# Side-chain requirements of a nanobody against archaeal ribosomal protein eL31

The nanobody covers a surface of the archaeal large ribosomal subunit protein eL31 that combines a helical face, rich in charged side chains, with the edge of a neighbouring β-strand. CDR1, CDR2 and part of the framework lie over the helical region, while CDR3 pairs with the strand through backbone hydrogen bonds.

Target sequence: MERVYTVPLGRAWNAQGYRRSEKAMTLLKEFTKRHMKPTEIVIDTAVNEAIWARGIYKPPRKIRVKMTRDGEGVVTVTMAEGEG

Starting nanobody: EVQLVESGGGVVQPGGSLRLSCAASGFPFSINDMYWYRQAAGIERELIASITSGGSTIYVDSVKGRFTISRDNSENTMYLQMNSLRAEDTGLYYCTALELISAIPGAQRYREYWGQGTLVTVSS

The predicted pose of the binder on its target:
């Protein structure tokens, strides 16, 4: 199963500045748990780099990702390639 | 063997308080995010609160200001303090964890675990 989401990360900015990118990662995991009901989550390098690209203080306010769930419930989160 | 054991559920009147505990074993608790879910009869499980390994907290709007999630890494225990309870808070409360099982440069793999649940009944 494969889905593309625009994951809202803006709530991360409610955290103290030094914790913002950490909270953004947790929001992404929380979204993935809610929408894909995984047994395991794999966050691809590119997604991690996009969230941390501007350091610990400045995560993106949203991120567009592709979530692919296999037959065992493993959900892989990759950067979405837009088609528009 | 990973175990998540919830306790502290019970029957309480509206406006009352309960404190739930989740005792964790079998994985490195202090470096992993922890979550509370609840499930009312006939409804899908609902994520209600989470706490990062670093202590940052996230709540859904329906519990914000009434519930407080916390953790004690020295005791491998997560807590949910529930105040101002309402009838709609009735349900089975689950402790869950995402265990980091592989961290290589740029790649992070997590495995999810669930407890058995503790029942909270808010009745007049």
């Amino acid at each position: 199963m494969e889905r593309v989401y625009t994951v809202p990360l803006g709530r991360a900015w409610n955290a103290q500045g030094y914790r913002r990118s950490e909270k953004a990662m947790t929001l992404l995991k929380e979204f993935t748990k809610r929408h894909m009901k995984p047994t395991e989550i794999v966050i691809d390098t590119a997604v991690n780099e996009a969230i941390w690209a501007r350091g610990i203080y400045k995560p993106p306010r949203k991120i567009r990702v592709k979530m692919t769930r296999d037959g065992e419930g493993v959900v892989t989160v990759t950067m979405a390639e837009g088609e528009g | 063997e990973v175990q998540l054991v919830e306790s502290g559920g019970g029957v309480v009147q509206p406006g009352g308080s309960l404190r739930l505990s989740c005792a964790a074993s079998g994985f490195p608790f202090s470096i992993n995010d922890m979550y509370w879910y609840r499930q009312a009869a006939g409804i899908e499980r609902e994520l209600i609160a989470s706490i990062t390994s670093g202590g940052s907290t996230i709540y859904v709007d329906s519990v914000k200001g009434r519930f407080t999630i916390s953790r004690d890494n020295s005791e491998n225990t997560m807590y949910l303090q529930m105040n101002s309870l309402r009838a709609e808070d009735t349900g089975l409360y689950y402790c869950t964890a995402l265990e980091l099982i592989s961290a290589i440069p740029g790649a992070q793999r997590y495995r999810e675990y669930w407890g058995q649940g503790t029942l909270v009944t808010v009745s007049s």

All structures and outcomes described here come from computation, and none from experiment. Residues are numbered sequentially along each chain, without an antibody numbering scheme. Each round mutates the template, meaning the best nanobody so far, and is judged against it.

1. The L98Q mutation probably makes no real difference to predicted affinity. In CDR3, Leu98 rests against target Lys29, Lys33 and Ile41, whereas glutamine touches only Lys29 and hydrogen-bonds to it. The polar bond may offset the lost packing. The template keeps leucine.

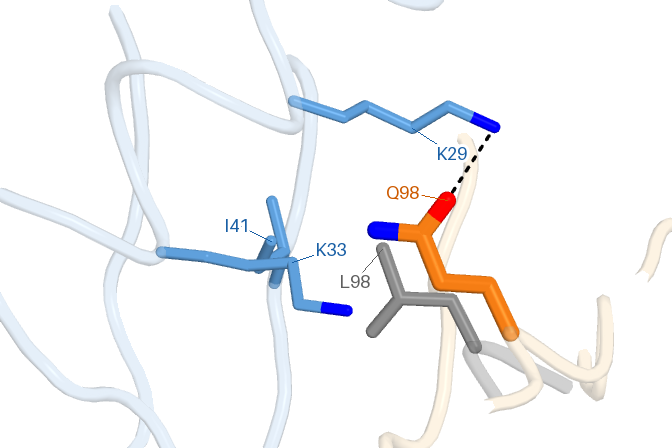
The L98Q site, with the old side chain in gray, the new one in orange, and target Lys29, Lys33 and Ile41 in blue. Throughout, dashed lines are the polar contacts of just the one model drawn; some don't hold up in repeat predictions, and the text doesn't count them.

2. The predicted effect of D33S with R111W is strongly detrimental. In the template, Asp33 of CDR1 hydrogen-bonds to target Thr26 and pairs with Lys29, while Arg111 of CDR3 forms a salt bridge with target Glu40. The variant cannot be placed reliably on the target. Removing both charges is a plausible cause, but neither mutation can be blamed individually.

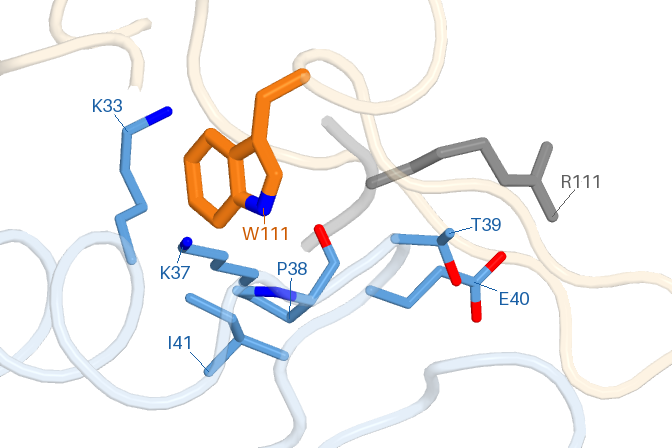
R111W, laid onto the template's pose, near target Lys33 and Lys37 to Ile41.

3. With Y59Q, the binder is expected to hold the target about as firmly as before. This CDR2 residue hydrogen-bonds to target Arg11 through its backbone, a bond that glutamine also makes, which probably explains the tolerance. The template is unchanged.

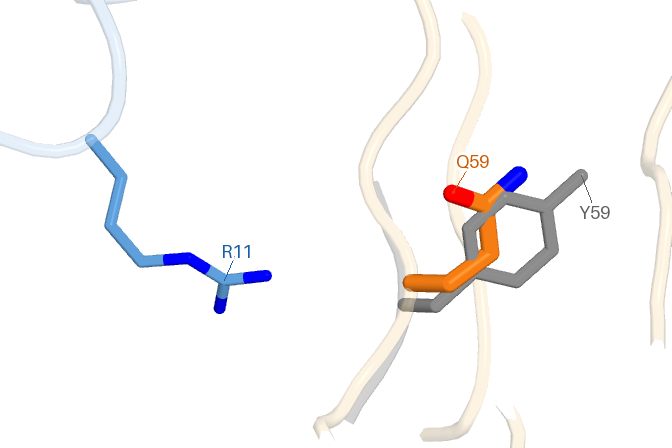
Y59Q beside target Arg11.

4. The Q108L variant is predicted to bind more tightly than the template. This CDR3 position keeps its backbone pairing with target Ile43, and leucine adds packing against Asn48 in a nearby target helix. A nonpolar side chain seems to cover the surface beside the strand better than glutamine does. Q108L is carried forward.

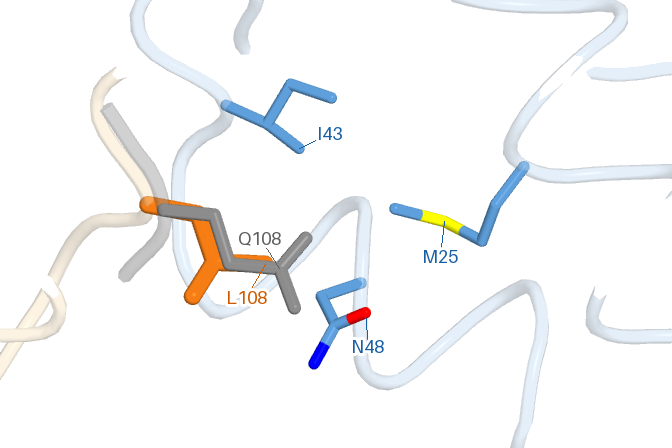
Q108L among target Met25, Ile43 and Asn48.

5. The binder receives T96Y and R109N, and the computed outcome is a steep decline. Within CDR3, Thr96 only grazes target Lys33, while Arg109 forms a salt bridge with target Glu40 and lies against Val42. No dependable complex emerges for the variant. Tyrosine may crowd the interface and asparagine cannot supply the charge, but their effects are not separated.

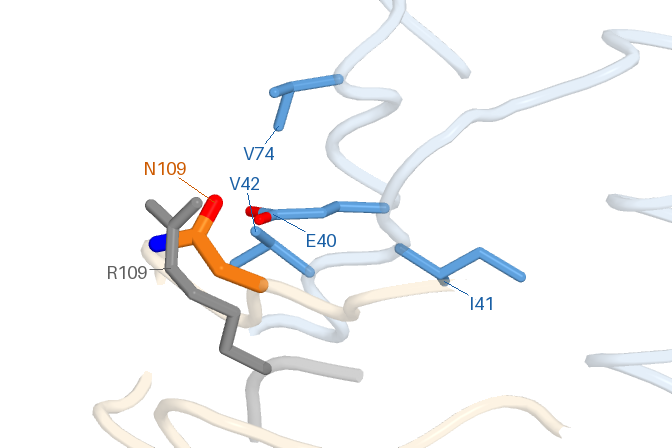
R109N, laid onto the template's pose, with target Glu40, Ile41, Val42 and Val74.

6. For the S56I variant, predicted affinity rises. Ser56 of CDR2 hardly reaches target Arg19 and Glu22, whereas isoleucine packs against both and against Lys23. Long charged side chains have hydrocarbon stems, which likely offer it a nonpolar seat. Elsewhere, binder Leu47 gains contact with target Arg34 and binder Tyr110 with target Ile41, while binder Asp33 and Gly54 lose hydrogen bonds to target Thr26 and Glu22, respectively. S56I joins the template.

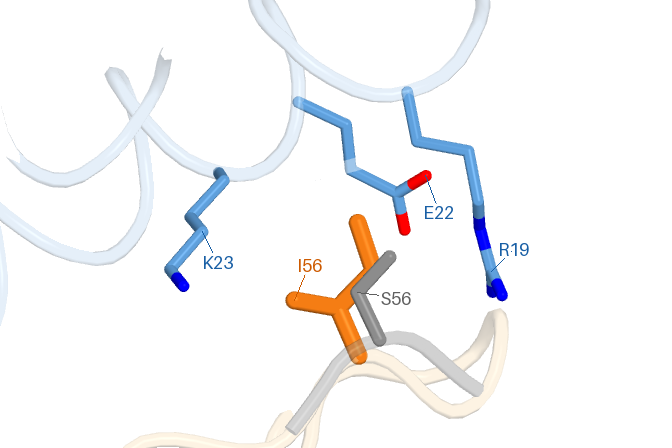
S56I with target Arg19, Glu22 and Lys23.

7. Combining Y35I and Y110F probably brings a large loss in affinity, according to the prediction. Tyr35 of CDR1 leans on target Lys33, and Tyr110 of CDR3 sits among target Lys29, Ile41 and Ile43 while pairing with the backbone of Ile41. The variant has no trustworthy binding geometry, so the cost could lie in the ring lost at position 35, the hydroxyl lost at 110, or both.

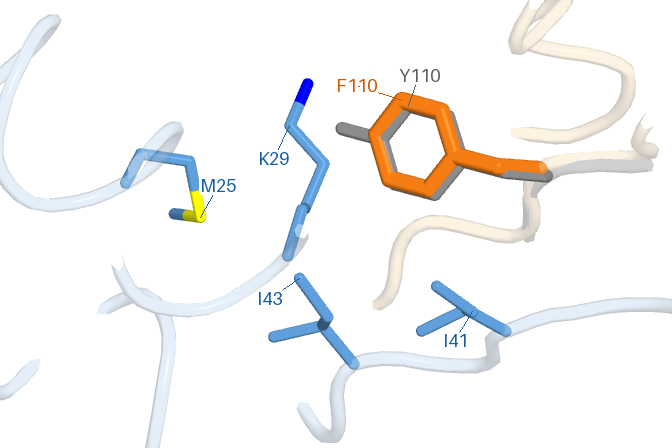
Y110F with target Met25, Lys29, Ile41 and Ile43.

8. The modelled effect of I56N on binding is detrimental. Asparagine still touches target Arg19 and Lys23 but leaves Glu22, and binder Leu47 parts from target Arg34. New hydrogen bonds, from binder Asp33 to target Thr26 and binder Ser53 to target Glu22, do not appear to compensate. Together with the earlier serine, this suggests that position 56 prefers nonpolar bulk.

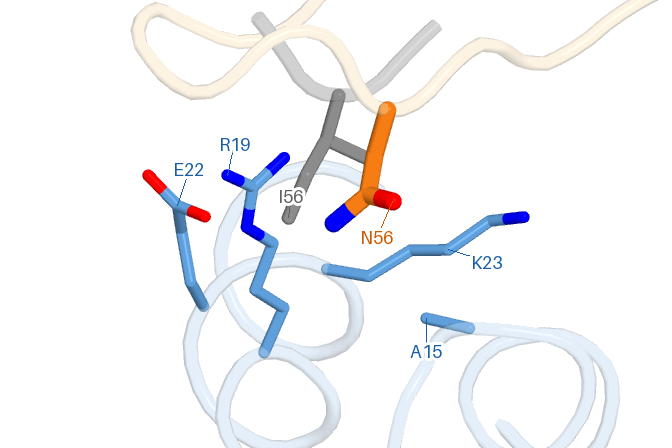
I56N with target Ala15, Arg19, Glu22 and Lys23.

9. With I58L, the binder is predicted to hold the target less firmly. Ile58 of CDR2 spans Lys23, Thr26, Leu27 and Glu30 on the target helix, but leucine reaches only Leu27 and Glu30. Since the two are isomers, shape is the likely cause: branching close to the backbone seems to fit this surface better.

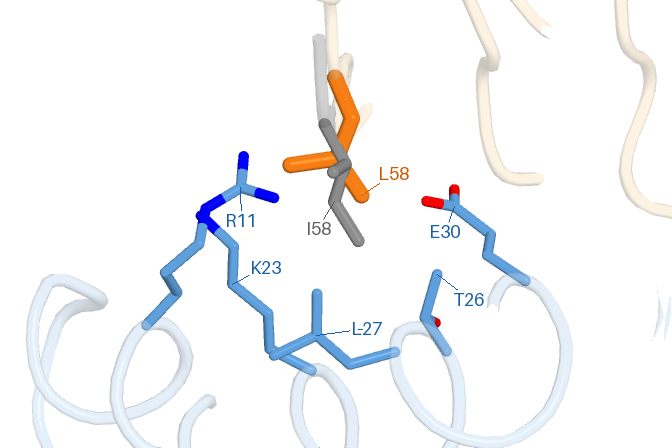
I58L with target Lys23, Thr26, Leu27 and Glu30.

10. The G54I variant is expected to bind less tightly than the template. The backbone hydrogen bond from Gly54 of CDR2 to target Arg19 gives way to side-chain packing on Glu22. Binder Asp33 also ends up near the like charge of target Glu22, and binder Leu47 loses target Arg34. The branched residue may shift the loop unfavorably, and glycine stays.

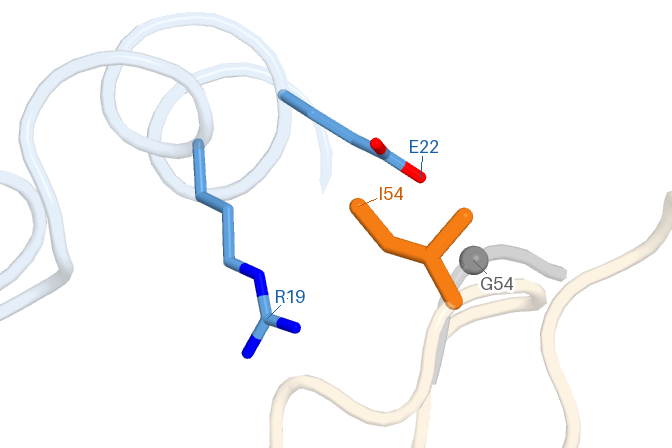
G54I beside target Arg19 and Glu22.

11. The next mutation is R111K, and the computed outcome is essentially no change. Lysine keeps the packing against target Glu40 without the salt bridge, while the backbone of binder Tyr59 gains a hydrogen bond to target Arg11. This salt bridge therefore seems dispensable or readily offset. The template retains arginine.

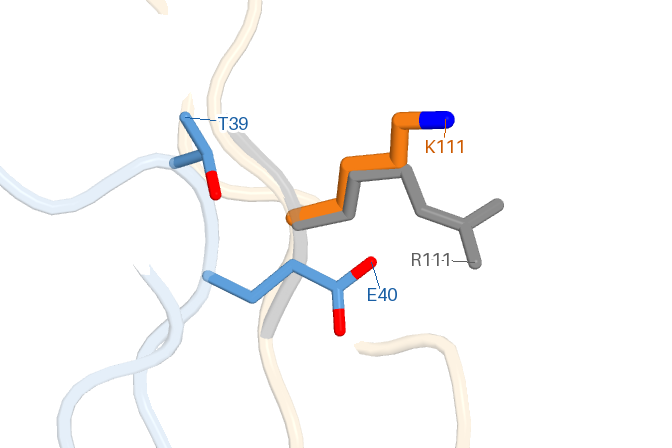
R111K beside target Thr39 and Glu40.

12. For the L98W variant, predicted affinity falls sharply. Binder Leu98 fits among target Lys29, Lys33 and Ile41, and with tryptophan no convincing bound arrangement is found. Because glutamine is tolerated here, the likeliest explanation is that the indole ring is too large for the space.

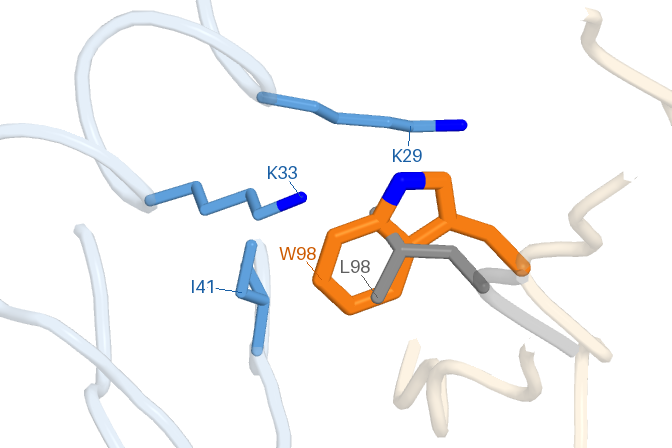
L98W with target Lys29, Lys33 and Ile41.

13. Pairing I56D with I58W gives a large predicted loss in affinity. Binder Asp56 forms a salt bridge with target Arg19, but gives up packing on Glu22 and Lys23 and sits close to the negative charge of Glu22. Binder Trp58 abandons the patch that isoleucine covers and touches target Arg11 instead. Binder Thr52 also loses its hydrogen bond to target Glu22, and binder Tyr110 its packing on target Ile41. Repulsion and excess bulk may both contribute.

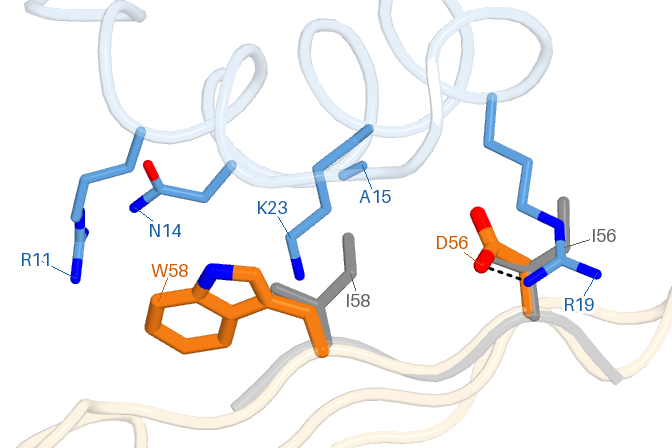
I56D and I58W, with the template laid onto the new pose, near target Arg11, Arg19 and Lys23.

14. The computed effect of S50Y with R111N is severely detrimental. Ser50 of CDR2 lies against target Glu30 and hydrogen-bonds to it, while binder Arg111 engages target Glu40. The variant's position on the target is uncertain. Tyrosine may not fit where serine does, and asparagine may be too short for the packing that arginine and lysine share, but neither is tested alone.

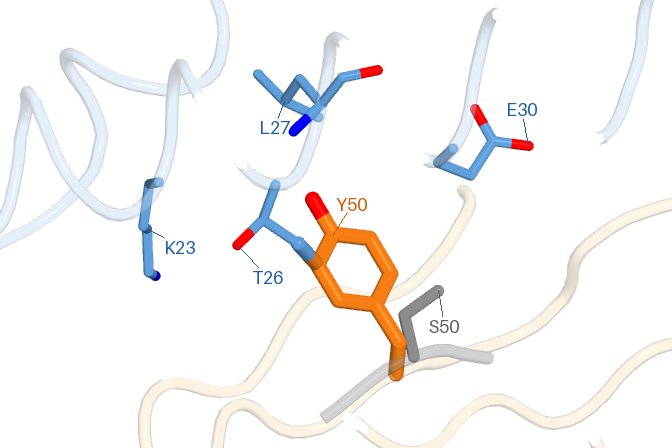
S50Y with target Lys23, Thr26, Leu27 and Glu30.

15. With R109K, the modelled binder holds the target less firmly. Lysine remains against target Val42 but makes no salt bridge with Glu40, and binder Leu47 loses contact with target Arg34. In contrast to position 111, this site appears to need the reach or the broad guanidinium group of arginine.

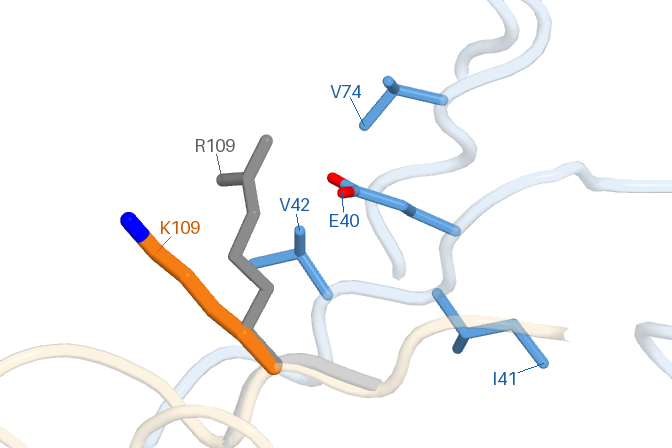
R109K with target Glu40, Ile41, Val42 and Val74.

16. The variant carrying T52S and A107R is predicted to bind more tightly than the template. Ser52 of CDR2 stays against target Thr26 but lacks threonine's hydrogen bond to Glu22. In CDR3, Arg107 trades a backbone bond to target Thr45 for packing on Val42 and a salt bridge with Asp44. Binder Gly106 switches its hydrogen bond from target Thr45 to Asn48, and packing shifts around binder Leu47, Ile58 and Glu112. The new charge pair is chemically attractive, but the gain can be assigned only to the two mutations together. Both enter the template.

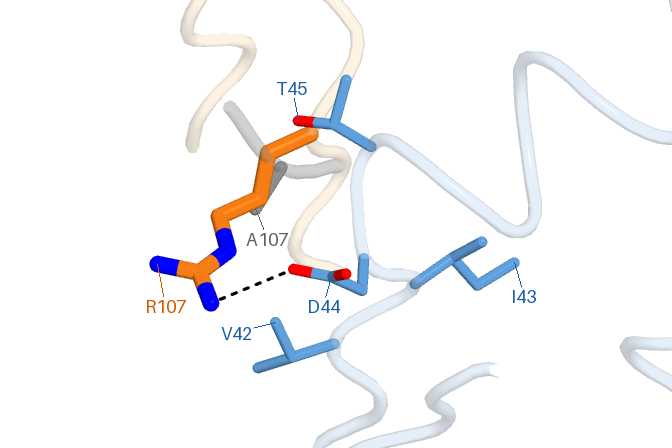
A107R with target Val42, Ile43, Asp44 and Thr45.

17. The binder receives G54A and L108E, and the predicted outcome is a decline. Both positions keep their backbone bonds, to target Arg19 and Ile43 respectively, so their own contacts do not explain the result. Elsewhere, framework Tyr37 loses its hydrogen bond to target Lys33, and binder Gly106 returns from target Asn48 to Thr45. Neither mutation is kept.

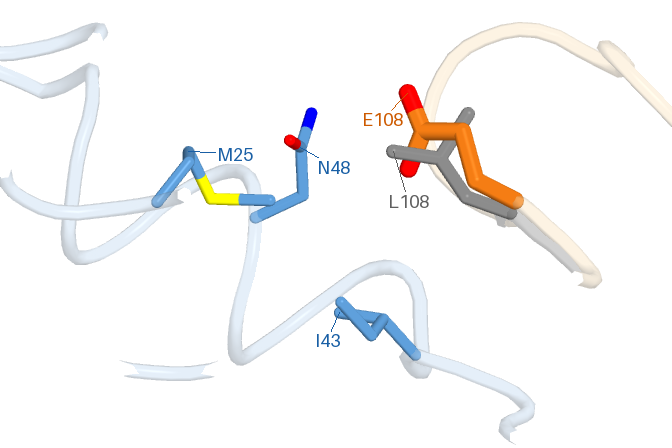
L108E with target Met25, Ile43 and Asn48.

18. For the variant with G54Y and E112H, computed affinity falls. Binder Tyr54 preserves the backbone bond to target Arg19 and adds packing on Glu22. His112 of CDR3 still pairs with target Thr39 and gains a bond to the backbone of Pro38, but offers target Lys33 a hydrogen bond in place of a salt bridge. Binder Thr96 loses its bond to that lysine, and binder Ile56 its packing on target Arg19. Poorer charge pairing may be responsible, although a cost from tyrosine cannot be excluded.

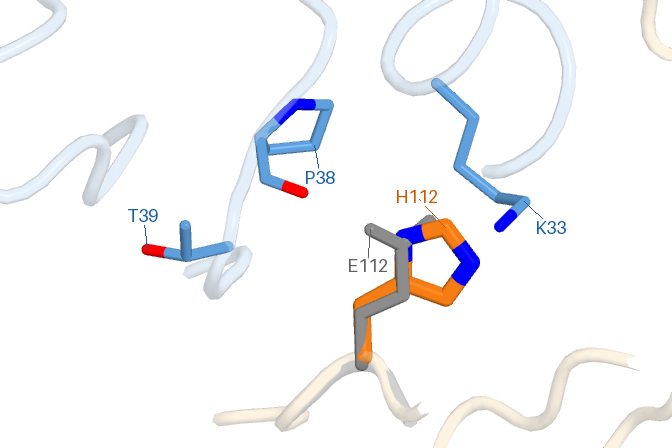
E112H with target Lys33, Pro38 and Thr39.

The best design of the series is the template from round 16, which carries T52S, S56I, A107R and Q108L. It is predicted to bind far better than the starting nanobody, and its interface is modelled with confidence.

Final nanobody: EVQLVESGGGVVQPGGSLRLSCAASGFPFSINDMYWYRQAAGIERELIASISSGGITIYVDSVKGRFTISRDNSENTMYLQMNSLRAEDTGLYYCTALELISAIPGRLRYREYWGQGTLVTVSS

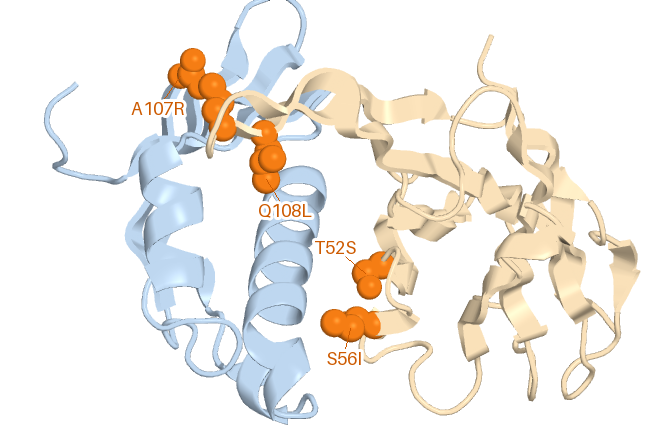
The final complex, with the target in pale blue, the binder in pale orange, and the side chains changed by T52S, S56I, A107R and Q108L as orange spheres.

On the target's helical face, the predictions favor closely fitted nonpolar side chains despite the abundance of charge. Isoleucine is the best residue tried at binder position 56, over target Arg19, Glu22 and Lys23, and at position 58, over target Thr26, Leu27 and Glu30. Binder position 98 accepts a medium-sized residue, either leucine or glutamine. The best design keeps its neighbouring CDR2 residues small, with serine at 50 and 52 and glycine at 54.

Along the strand, the predictions favor CDR3 backbone pairing with target Thr39, Ile41 and Ile43, supported by binder Leu108 and Tyr110. Binder Arg109 serves target Glu40 better than lysine does, whereas position 111 takes either. Binder Arg107, Asp33 and Glu112 complement target Asp44, Lys29 and Lys33, respectively, although the evidence for these, as for binder Tyr110, comes only from paired mutations.

The clearest things to avoid in the binder are tryptophan at 98, isoleucine at 54, small polar residues at 56, leucine at 58 and lysine at 109. Large aromatics at 50, 58 and 96 and acidic residues at 56 and 108 are also suspect, though none is tested in isolation.